# Side-chain swaps in an antibody against a LuxR-type protein

The target is an HTH luxR-type domain-containing protein from Cyanobacteriota.

Target sequence: MSTVGTPYLLVILEDRYQSTQNLAIAEVDKYRLTRREAEVWLLRRANYSRKDIAAELCISLDTVKKHLKNIHAKQEMTLYME

Starting antibody Fv, with VH and VL each numbered sequentially: VH: QVQLQQPGTDLVKPGASVKLSCKASGYDLTFYATHWVKQRPGQGLEWIGNILPLFDLKNQNEKFKNKATLTVDKSSSTAYMHLSSLTSEDSAVYYCAIGGYKALYWGQGTTLTVSS VL: DIVMTQSQKFMSTSVGDRVSVTCKASQNVDDEFAWYQQKPGQSPKALIYSATNRASGVPDRFTGSGSGTDFTLTISDVQSEDLTEYFCEQHDDKPRTFGGGTKLEIK

Folding the sequences together gives this model.
């Protein structure tokens, strides 16, 4: 099973220096998101619904919810440590 | 300071096409969804579609499938909506909006008038 | 398409009152729902996101409640600048759809 977002994440990493001022990419690094968490987060912050994310990434709605829960926990931990 | 700049008005003849622009500043449009919404007096708001360049994603309301084509020019930081085969039903205010995590943030709109 | 129904097109109120604008979705939209304010001649402005959270810069007299199919925007202590139009919106399923709007008017 592969995600549709794998080629896009690789392109993001290759453009990282130019994109370090981009808030979305900076968030992936700041929160130490995994590859799959990054795909979910980048769609979510672009105002995609949980159902839309599930459809675009070919994963279940429950899996999207689990990723978002993990992402939010990482965001809270990062704010605590700062 | 995020800004979406749209021309205020455009006047076109029936049967023609028009390309409405939405210039983004203060952010990289690659990483945000740009949405297009139509508003006619007394008709409310209709979502036309969106484009998210990061994932090469386009989504469109079936109602506008044969009317509107959405594109982005990253080099000029401008999103475009091409409207074809214009009729008086296409006279409206057209908004672009950025899809952020929380909600849509709207440009000022372009008033399109299609008159014979 | 998910139909968003704002049953009252117009509502009369007075400055200082408490008023509630309702919106019903034709199916469960979870919390993928927002409220927008539109003043005459202006573009819509986000008020409430995720059904219950105030957008940045929105006064706390604006409160969103509900989930699923029934949503309410409550304005406590109505101000003169609040006498304008409000739209609900769902983005749970494509196409994104809006309510028909509710315009608050002086008495």
């Amino acid at each position: 099973m592969s995600t549709v977002g794998t080629p896009y994440l690789l392109v993001i990493l290759e453009d990282r220096y130019q994109s370090t001022q981009n808030l979305a990419i900076a968030e992936v690094d700041k929160y130490r998101l995994t590859r799959r968490e990054a795909e979910v987060w980048l769609l979510r912050r672009a105002n995609y619904s949980r159902k839309d994310i599930a459809a675009e990434l070919c994963i279940s709605l429950d899996t999207v919810k689990k990723h978002l829960k993990n992402i939010h926990a990482k965001q809270e931990m990062t704010l605590y440590m700062e | 300071q995020v800004q979406l700049q749209q021309p205020g008005t455009d006047l076109v003849k029936p049967g023609a096409s028009v390309k409405l622009s939405c210039k983004a500043s203060g952010y990289d449009l690659t990483f945000y969804a740009t949405h297009w919404v139509k508003q006619r007096p007394g008709q409310g708001l209709e979502w036309i579609g969106n484009i998210l360049p990061l994932f090469d994603l386009k989504n469109q309301n079936e109602k506008f499938k044969n009317k509107a084509t959405l594109t982005v020019d990253k080099s000029s930081s401008t999103a475009y909506m091409h409207l074809s085969s214009l009729t008086s039903e296409d006279s409206a205010v057209y908004y672009c909006a950025i899809g952020g995590y929380k909600a849509l943030y709207w440009g000022q709109g372009t008033t399109l008038t299609v008159s014979s | 398409d998910i139909v968003m129904t704002q049953s009252q097109k117009f509502m009369s109120t007075s400055v200082g009152d408490r008023v509630s604008v309702t919106c019903k979705a034709s199916q469960n939209v979870d919390d993928e729902f927002a409220w927008y304010q539109q003043k005459p001649g202006q573009s819509p402005k986000a008020l409430i996101y995720s059904a219950t959270n105030r957008a940045s810069g929105v006064p706390d007299r604006f409160t969103g409640s509900g989930s699923g199919t029934d949503f309410t925007l409550t304005i406590s202590d109505v101000q003169s600048e609040d006498l304008t139009e409000y739209f609900c919106e769902q983005h749970d399923d494509k196409p994104r759809t809006f309510g028909g709007g509710t315009k608050l008017e002086i008495k």

Nothing here has been measured; every structure and every change in binding is a computed prediction.

## 1. VH 55 and VL 94

Swapping VH phenylalanine 55 to tryptophan and VL lysine 94 to histidine greatly weakens predicted affinity. In the current lead, the starting design, Phe55 rests against target Leu42 and Leu43, and Lys94 forms a salt bridge with target Glu56. The mutant has no reliable pose, so explanations are inferences: tryptophan may be too bulky, and mostly neutral histidine is a poor partner for glutamate.

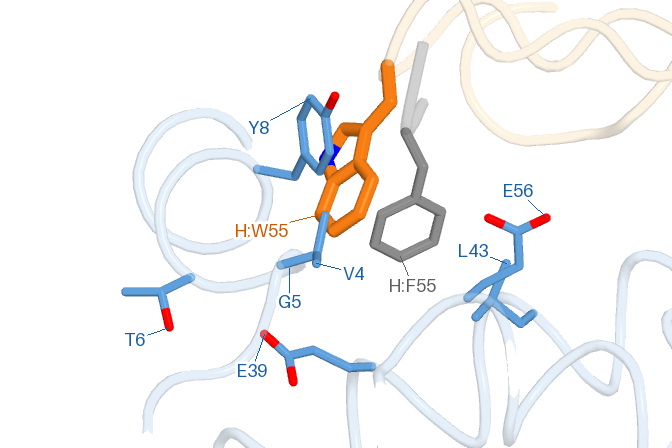
VH phenylalanine 55 to tryptophan near target Leu43 and Glu39, with the old side chain gray, the new one orange and target residues blue. Each close-up shows one of several predicted models, with close polar atoms joined by dashes; only those that persist from model to model count as bonds in the text.

## 2. VH 104 and VL 32

With VH leucine 104 to histidine and VL glutamate 32 to glutamine, predicted binding worsens sharply. Leu104 only grazes target Asn47, but Glu32 bridges target Arg44 and Arg50, lies against Ser49 and hydrogen-bonds to the Arg50 backbone. The mutant cannot be placed with confidence. Glutamine keeps the shape without the charge, making lost salt bridges a plausible cause.

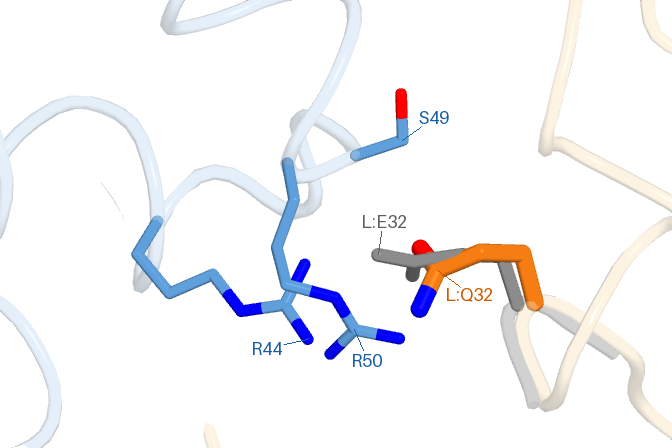
VL glutamate 32 to glutamine beside target Arg44, Ser49 and Arg50.

## 3. VH 55 and VH 56

For modeled binding, VH phenylalanine 55 to serine with VH aspartate 56 to lysine is strongly detrimental. No dependable pose emerges. Serine is probably too small and polar to replace the ring against target Leu42 and Leu43. Asp56 only brushes target Tyr8, although its charge reversal may also contribute.

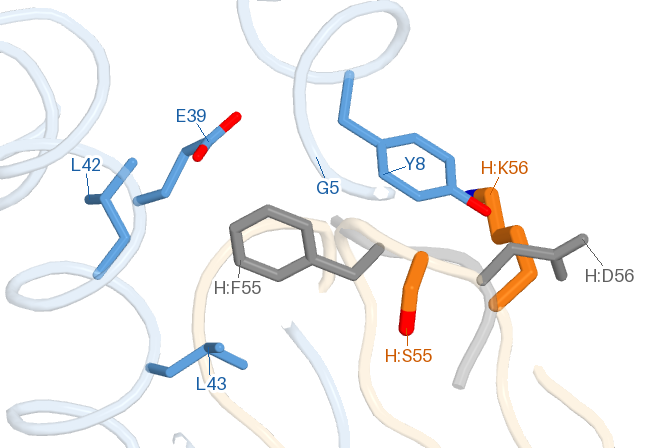
VH phenylalanine 55 to serine and aspartate 56 to lysine near target Tyr8, Leu42 and Leu43.

## 4. VH 32 and VL 32

Under VH tyrosine 32 to threonine and VL glutamate 32 to leucine, expected affinity drops steeply. Tyr32 lies against target Arg45 and hydrogen-bonds to it, a reach threonine may lack. Leucine cannot reproduce the salt bridges from Glu32 to target Arg44 and Arg50. Either loss could explain why the mutant finds no convincing pose.

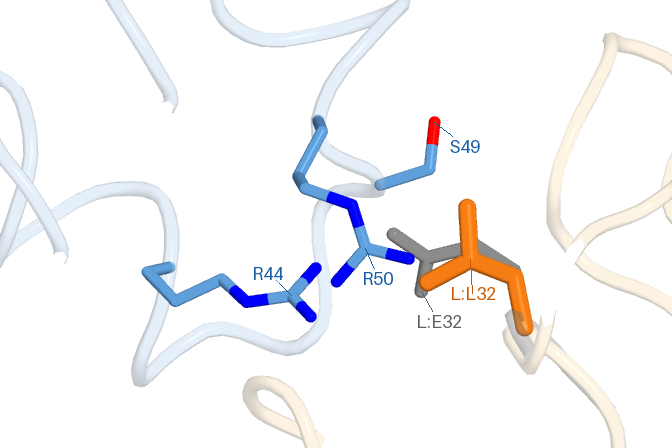
VL glutamate 32 to leucine beside target Arg44, Ser49 and Arg50.

## 5. VH 54 and VL 31

When VH leucine 54 to glutamate and VL aspartate 31 to glycine are introduced, the predicted complex is much weaker. Its geometry is uncertain, but both swaps look costly. Glutamate puts a charge where Leu54 meets nonpolar target Ile12 and Leu42, and glycine removes a carboxylate paired with target Arg50.

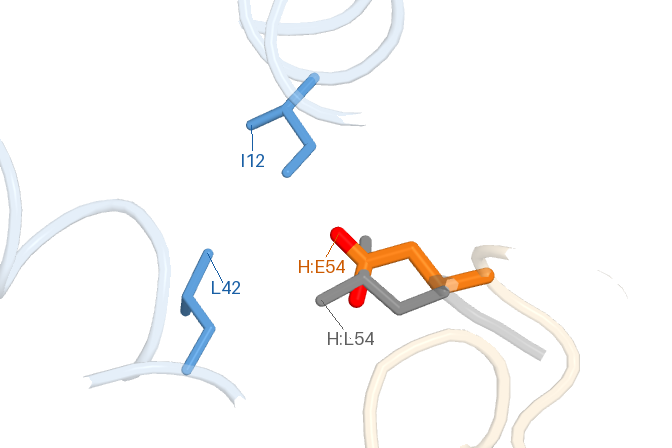
VH leucine 54 to glutamate near target Ile12 and Leu42.

## 6. VH 104 and VL 94

Modeled next are VH leucine 104 to arginine and VL lysine 94 to tyrosine, which appear to impair binding. Tyrosine cannot keep the salt bridge to target Glu56, and arginine brings a long, charged side chain where leucine skims target Asn47. Without a trustworthy pose, neither explanation can be confirmed.

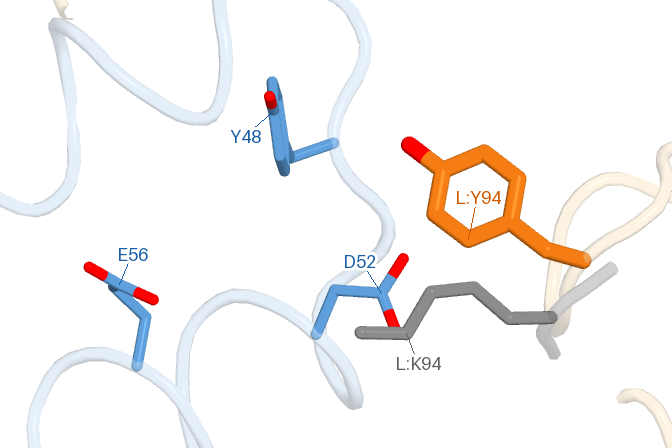
VL lysine 94 to tyrosine near target Tyr48, Asp52 and Glu56.

## 7. VH 104 and VL 32

Swapping VH leucine 104 to isoleucine and VL glutamate 32 to lysine weakens predicted affinity severely. The mutant has no well-defined pose. Isoleucine is a conservative change at a faint contact with target Asn47, whereas lysine presents positive charge to target Arg44 and Arg50. All three replacements of VL Glu32 accompany large losses, suggesting that its negative charge matters.

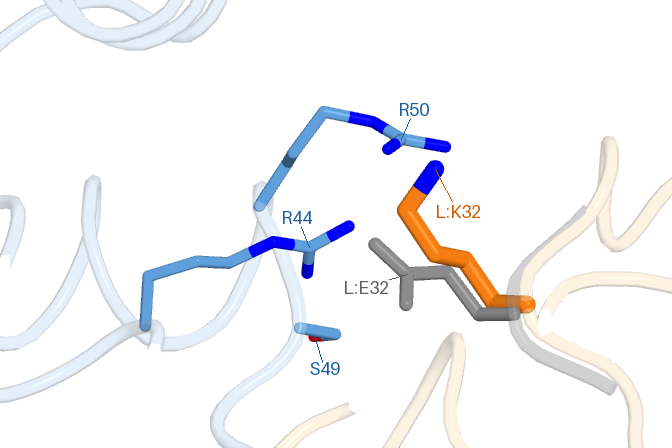
VL glutamate 32 to lysine beside target Arg44, Ser49 and Arg50.

## 8. VH 33 and VH 99

With VH alanine 33 to leucine and VH glycine 99 to serine, computed binding worsens greatly. Ala33 lightly touches target Ala46 and Tyr48, while Gly99 skirts target Arg45, Ala46 and Asn47. No credible pose results. These small residues may be leaving room for the target loop to approach.

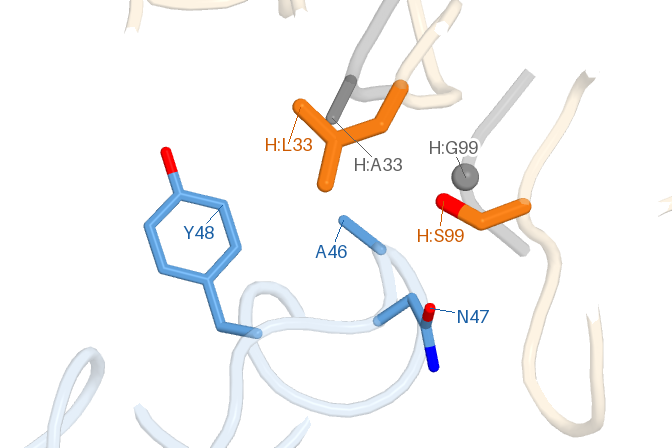
VH alanine 33 to leucine and glycine 99 to serine near target Ala46, Asn47 and Tyr48.

## 9. VH 103 and VH 104

As far as predicted binding goes, VH alanine 103 to glycine with VH leucine 104 to isoleucine is beneficial. Ala103 and Leu104 both graze target Asn47; afterward, Ile104 still does and Gly103 has no persistent contact. The contacts do not explain the gain, though glycine might let CDR-H3 settle more comfortably. This mutant becomes the current lead, and its tolerance of isoleucine points to the VL swap as the problem in mutant 7.

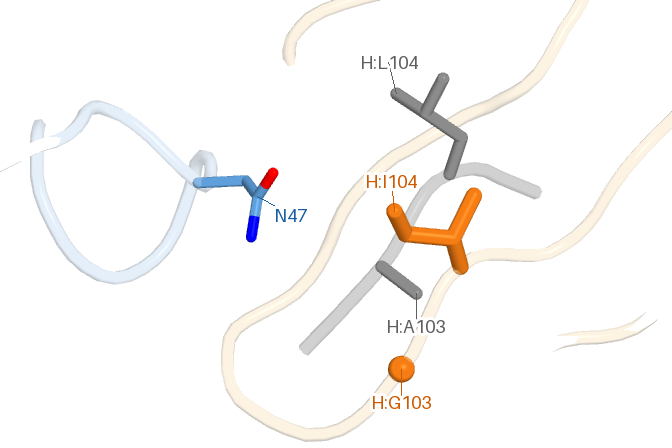
VH alanine 103 to glycine and leucine 104 to isoleucine near target Asn47.

## 10. VH 30 and VL 96

Under VH threonine 30 to glutamate and VL arginine 96 to lysine, modeled affinity goes down. Glu30 turns a faint contact with target Arg16 into a salt bridge, but Lys96 loses both hydrogen bonds that arginine makes to target Asn47. Elsewhere, VH Leu54 gains target Leu9 and VH Phe55 loses target Val4. The new bridge apparently cannot compensate for losing arginine's branched array of hydrogen-bond donors.

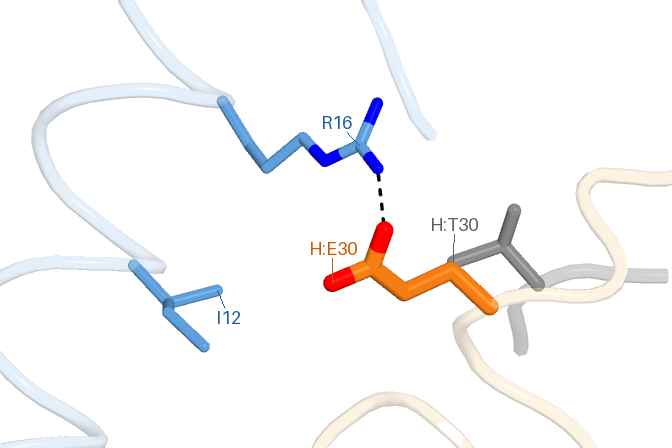
VH threonine 30 to glutamate near target Ile12 and Arg16.

## 11. VH 55 and VL 30

When VH phenylalanine 55 to tyrosine and VL aspartate 30 to asparagine are introduced, the computed complex is far weaker. Phe55 in the current lead contacts target Val4, Leu9, Leu42 and Leu43; tyrosine keeps only Leu43, and VH Leu54 also loses Leu42. The added hydroxyl may suit this nonpolar patch poorly. Meanwhile, Asn30 reduces a salt bridge with target Arg50 to a glancing contact.

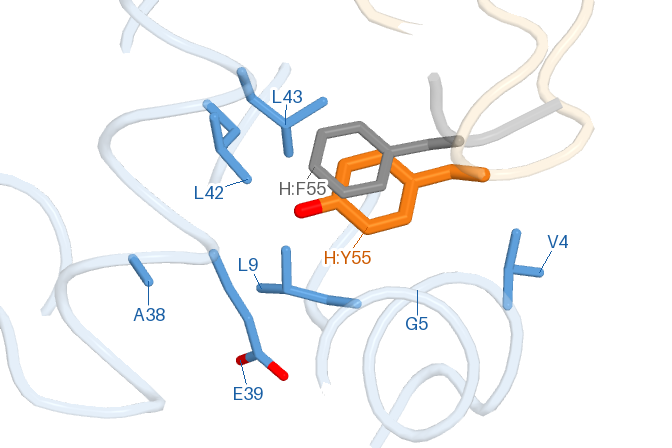
VH phenylalanine 55 to tyrosine among target Val4, Leu9, Leu42 and Leu43.

## 12. VH 33 and VH 101

Here the model takes VH alanine 33 to tryptophan and VH tyrosine 101 to glycine, and binding appears badly impaired. The pose is unresolved. Tryptophan probably crowds target Ala46 and Tyr48. Glycine removes the ring lying against target Trp41, Arg44 and Arg45, and may loosen the backbone hydrogen bond to Arg45.

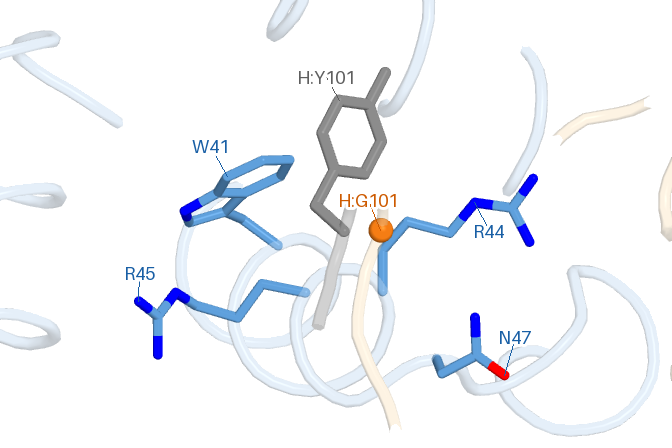
VH tyrosine 101 to glycine beside target Trp41, Arg44 and Arg45.

## 13. VL 91 and VL 93

Swapping VL histidine 91 to lysine and VL aspartate 93 to serine improves predicted affinity. Lys91 keeps the backbone hydrogen bond to target Ser49, adds packing there and hydrogen-bonds to the backbone of target Asn47. Ser93 brushes target Lys51, where aspartate had no lasting contact.

VH Gly100 recovers a backbone hydrogen bond to target Asn47 and VL Lys94 its bridge to target Glu56, while VL Asp92 loses its bond to target Ser49. Together, the gains seem to outweigh that loss and the like charges of Lys91 and nearby target Arg44. Both swaps join the current lead.

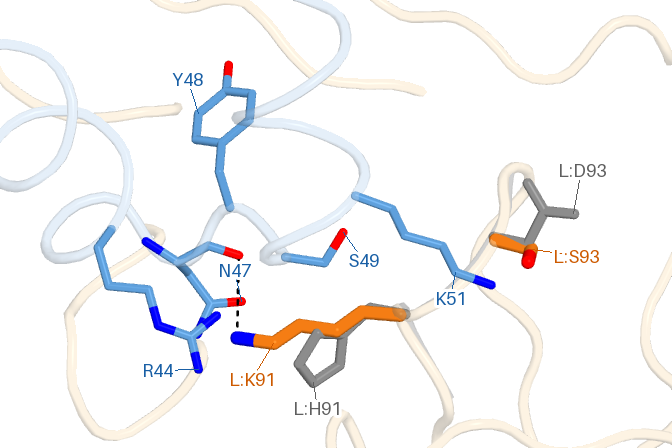
VL histidine 91 to lysine and aspartate 93 to serine near target Arg44, Asn47, Ser49 and Lys51.

## 14. VH 104 and VL 56

With VH isoleucine 104 to glutamine and VL serine 56 to tyrosine, predicted binding worsens. Position 104 still grazes target Asn47, and position 56 has no steady contact before or after, so the effect seems indirect. VH Gly100 loses its hydrogen bond to Asn47. VL Lys91 trades the Asn47 backbone for the side chain and stops packing against target Ser49.

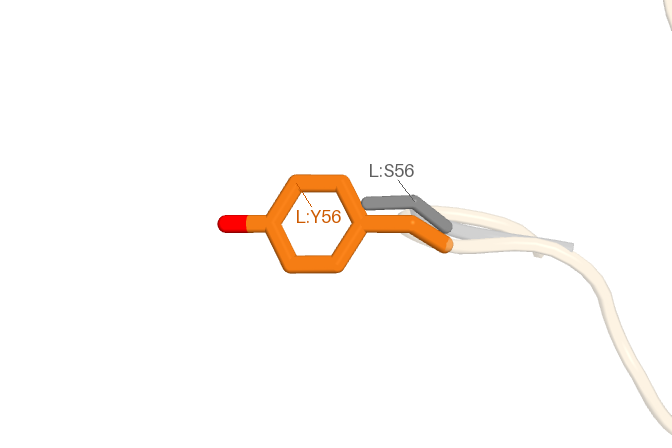
VL serine 56 to tyrosine, with no target residue close enough to draw.

## 15. VH 33 and VL 91

For computed binding, VH alanine 33 to tryptophan with VL lysine 91 to glutamine is highly detrimental. No reliable pose is found. Ala33 now sits against target Tyr48, and all three mutants enlarging it fare badly, consistent with limited space. Glutamine may also fail to reproduce lysine's contacts with target Asn47 and Ser49.

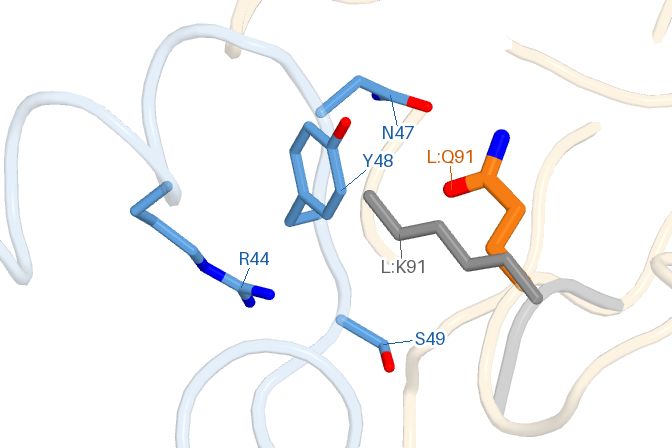
VL lysine 91 to glutamine near target Arg44, Asn47 and Ser49.

## 16. VH 103 and VH 105

Under VH glycine 103 to isoleucine and VH tyrosine 105 to glycine, expected affinity falls heavily. Gly103 skims target Asn47 in the current lead, and neither new residue holds a contact, yet the pose shifts. VH Leu54 gains target Arg16, and VH Phe55 gains target Leu9 and Ile12. However, VH Phe31 loses target Ile25, VH Ala33 loses target Tyr48, and VL Lys91 loses its bond to the target Asn47 backbone. A reshaped CDR-H3 is a plausible cause.

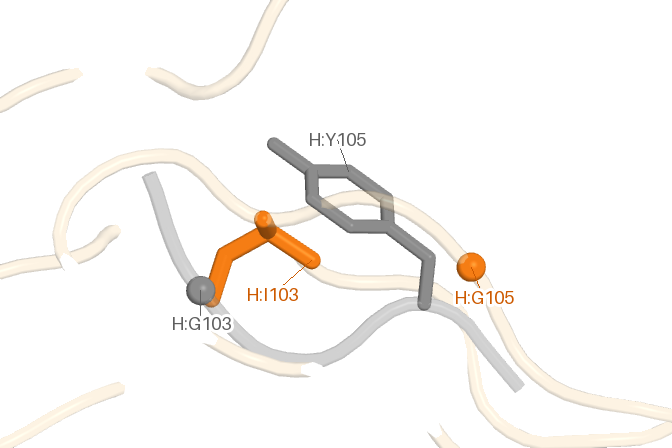
VH glycine 103 to isoleucine and tyrosine 105 to glycine, with no target residue close enough to draw.

## 17. VH 101 and VL 31

When VH tyrosine 101 to lysine and VL aspartate 31 to tyrosine are introduced, the modeled complex is much weaker. Lys101 keeps target Trp41 and the backbone bond to target Arg45, but no longer packs against Arg44 or Arg45, which probably repel it. Tyr31 gives up the salt bridge to target Arg50, and VL Glu32 loses its packing there.

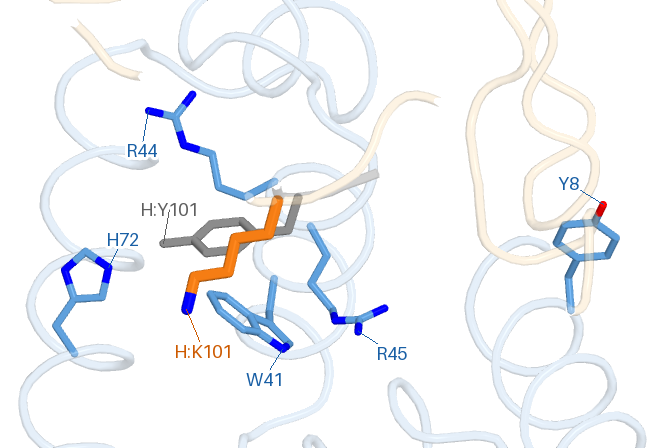
VH tyrosine 101 to lysine beside target Trp41, Arg44 and Arg45.

## 18. VH 32 and VH 104

Modeled here are VH tyrosine 32 to glutamate and VH isoleucine 104 to leucine, which appear to enhance binding. Glu32 replaces a hydrogen bond to target Arg45 with a salt bridge, and the restored Leu104 sits against target Asn47 more fully than isoleucine. VH Phe31 gains a backbone hydrogen bond to Arg45, VH Asn50 meets target Tyr48, and VH Phe55 reaches target Glu56, which VL Lys94 releases. Charge pairing and closer packing may both contribute, and both swaps are kept.

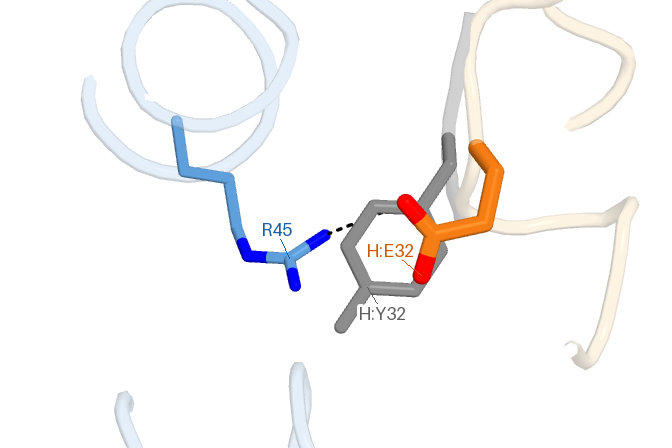
VH tyrosine 32 to glutamate beside target Arg45.

## The final design

Mutant 18 is the best overall, with a confidently modeled interface and far better predicted binding than the start. It carries VH Glu32 and Gly103, and VL Lys91 and Ser93.

Final sequence: VH: QVQLQQPGTDLVKPGASVKLSCKASGYDLTFEATHWVKQRPGQGLEWIGNILPLFDLKNQNEKFKNKATLTVDKSSSTAYMHLSSLTSEDSAVYYCAIGGYKGLYWGQGTTLTVSS VL: DIVMTQSQKFMSTSVGDRVSVTCKASQNVDDEFAWYQQKPGQSPKALIYSATNRASGVPDRFTGSGSGTDFTLTISDVQSEDLTEYFCEQKDSKPRTFGGGTKLEIK

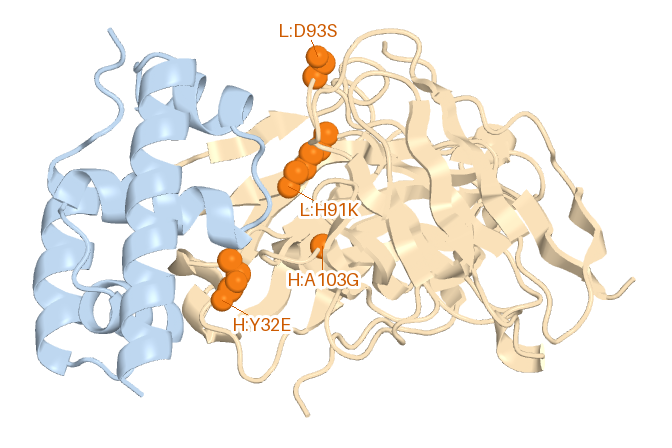
The final complex, with the target pale blue, the binder pale orange and side chains that differ from the start as orange spheres.

## What this target wants

Because the swaps come in pairs, single-position preferences are inferences. The predictions favor acidic side chains facing the target's basic residues: VL Asp30, Asp31 and Glu32 at Arg50, VL Glu32 also at Arg44, VH Glu32 at Arg45, and VL Asp92 at Lys51. VL Lys94 supplies the opposite charge, finally pairing with target Asp52.

They favor nonpolar VH Phe31, Leu54 and Phe55 across target Leu9, Ile12, Ile25, Leu42 and Leu43, and the ring of VH Tyr101 against target Trp41, Arg44 and Arg45. The target loop from Asn47 to Ser49 takes hydrogen bonds from VH Gly100, VL Lys91 and VL Arg96, and packing from VH Ala33, Leu52, Leu57 and Leu104.

The predictions argue against neutralizing the CDR-L1 acids, replacing VH Phe55 or Tyr101, putting polar residues at VH 54 or 104, and adding bulk at VH 33, 99 or 103.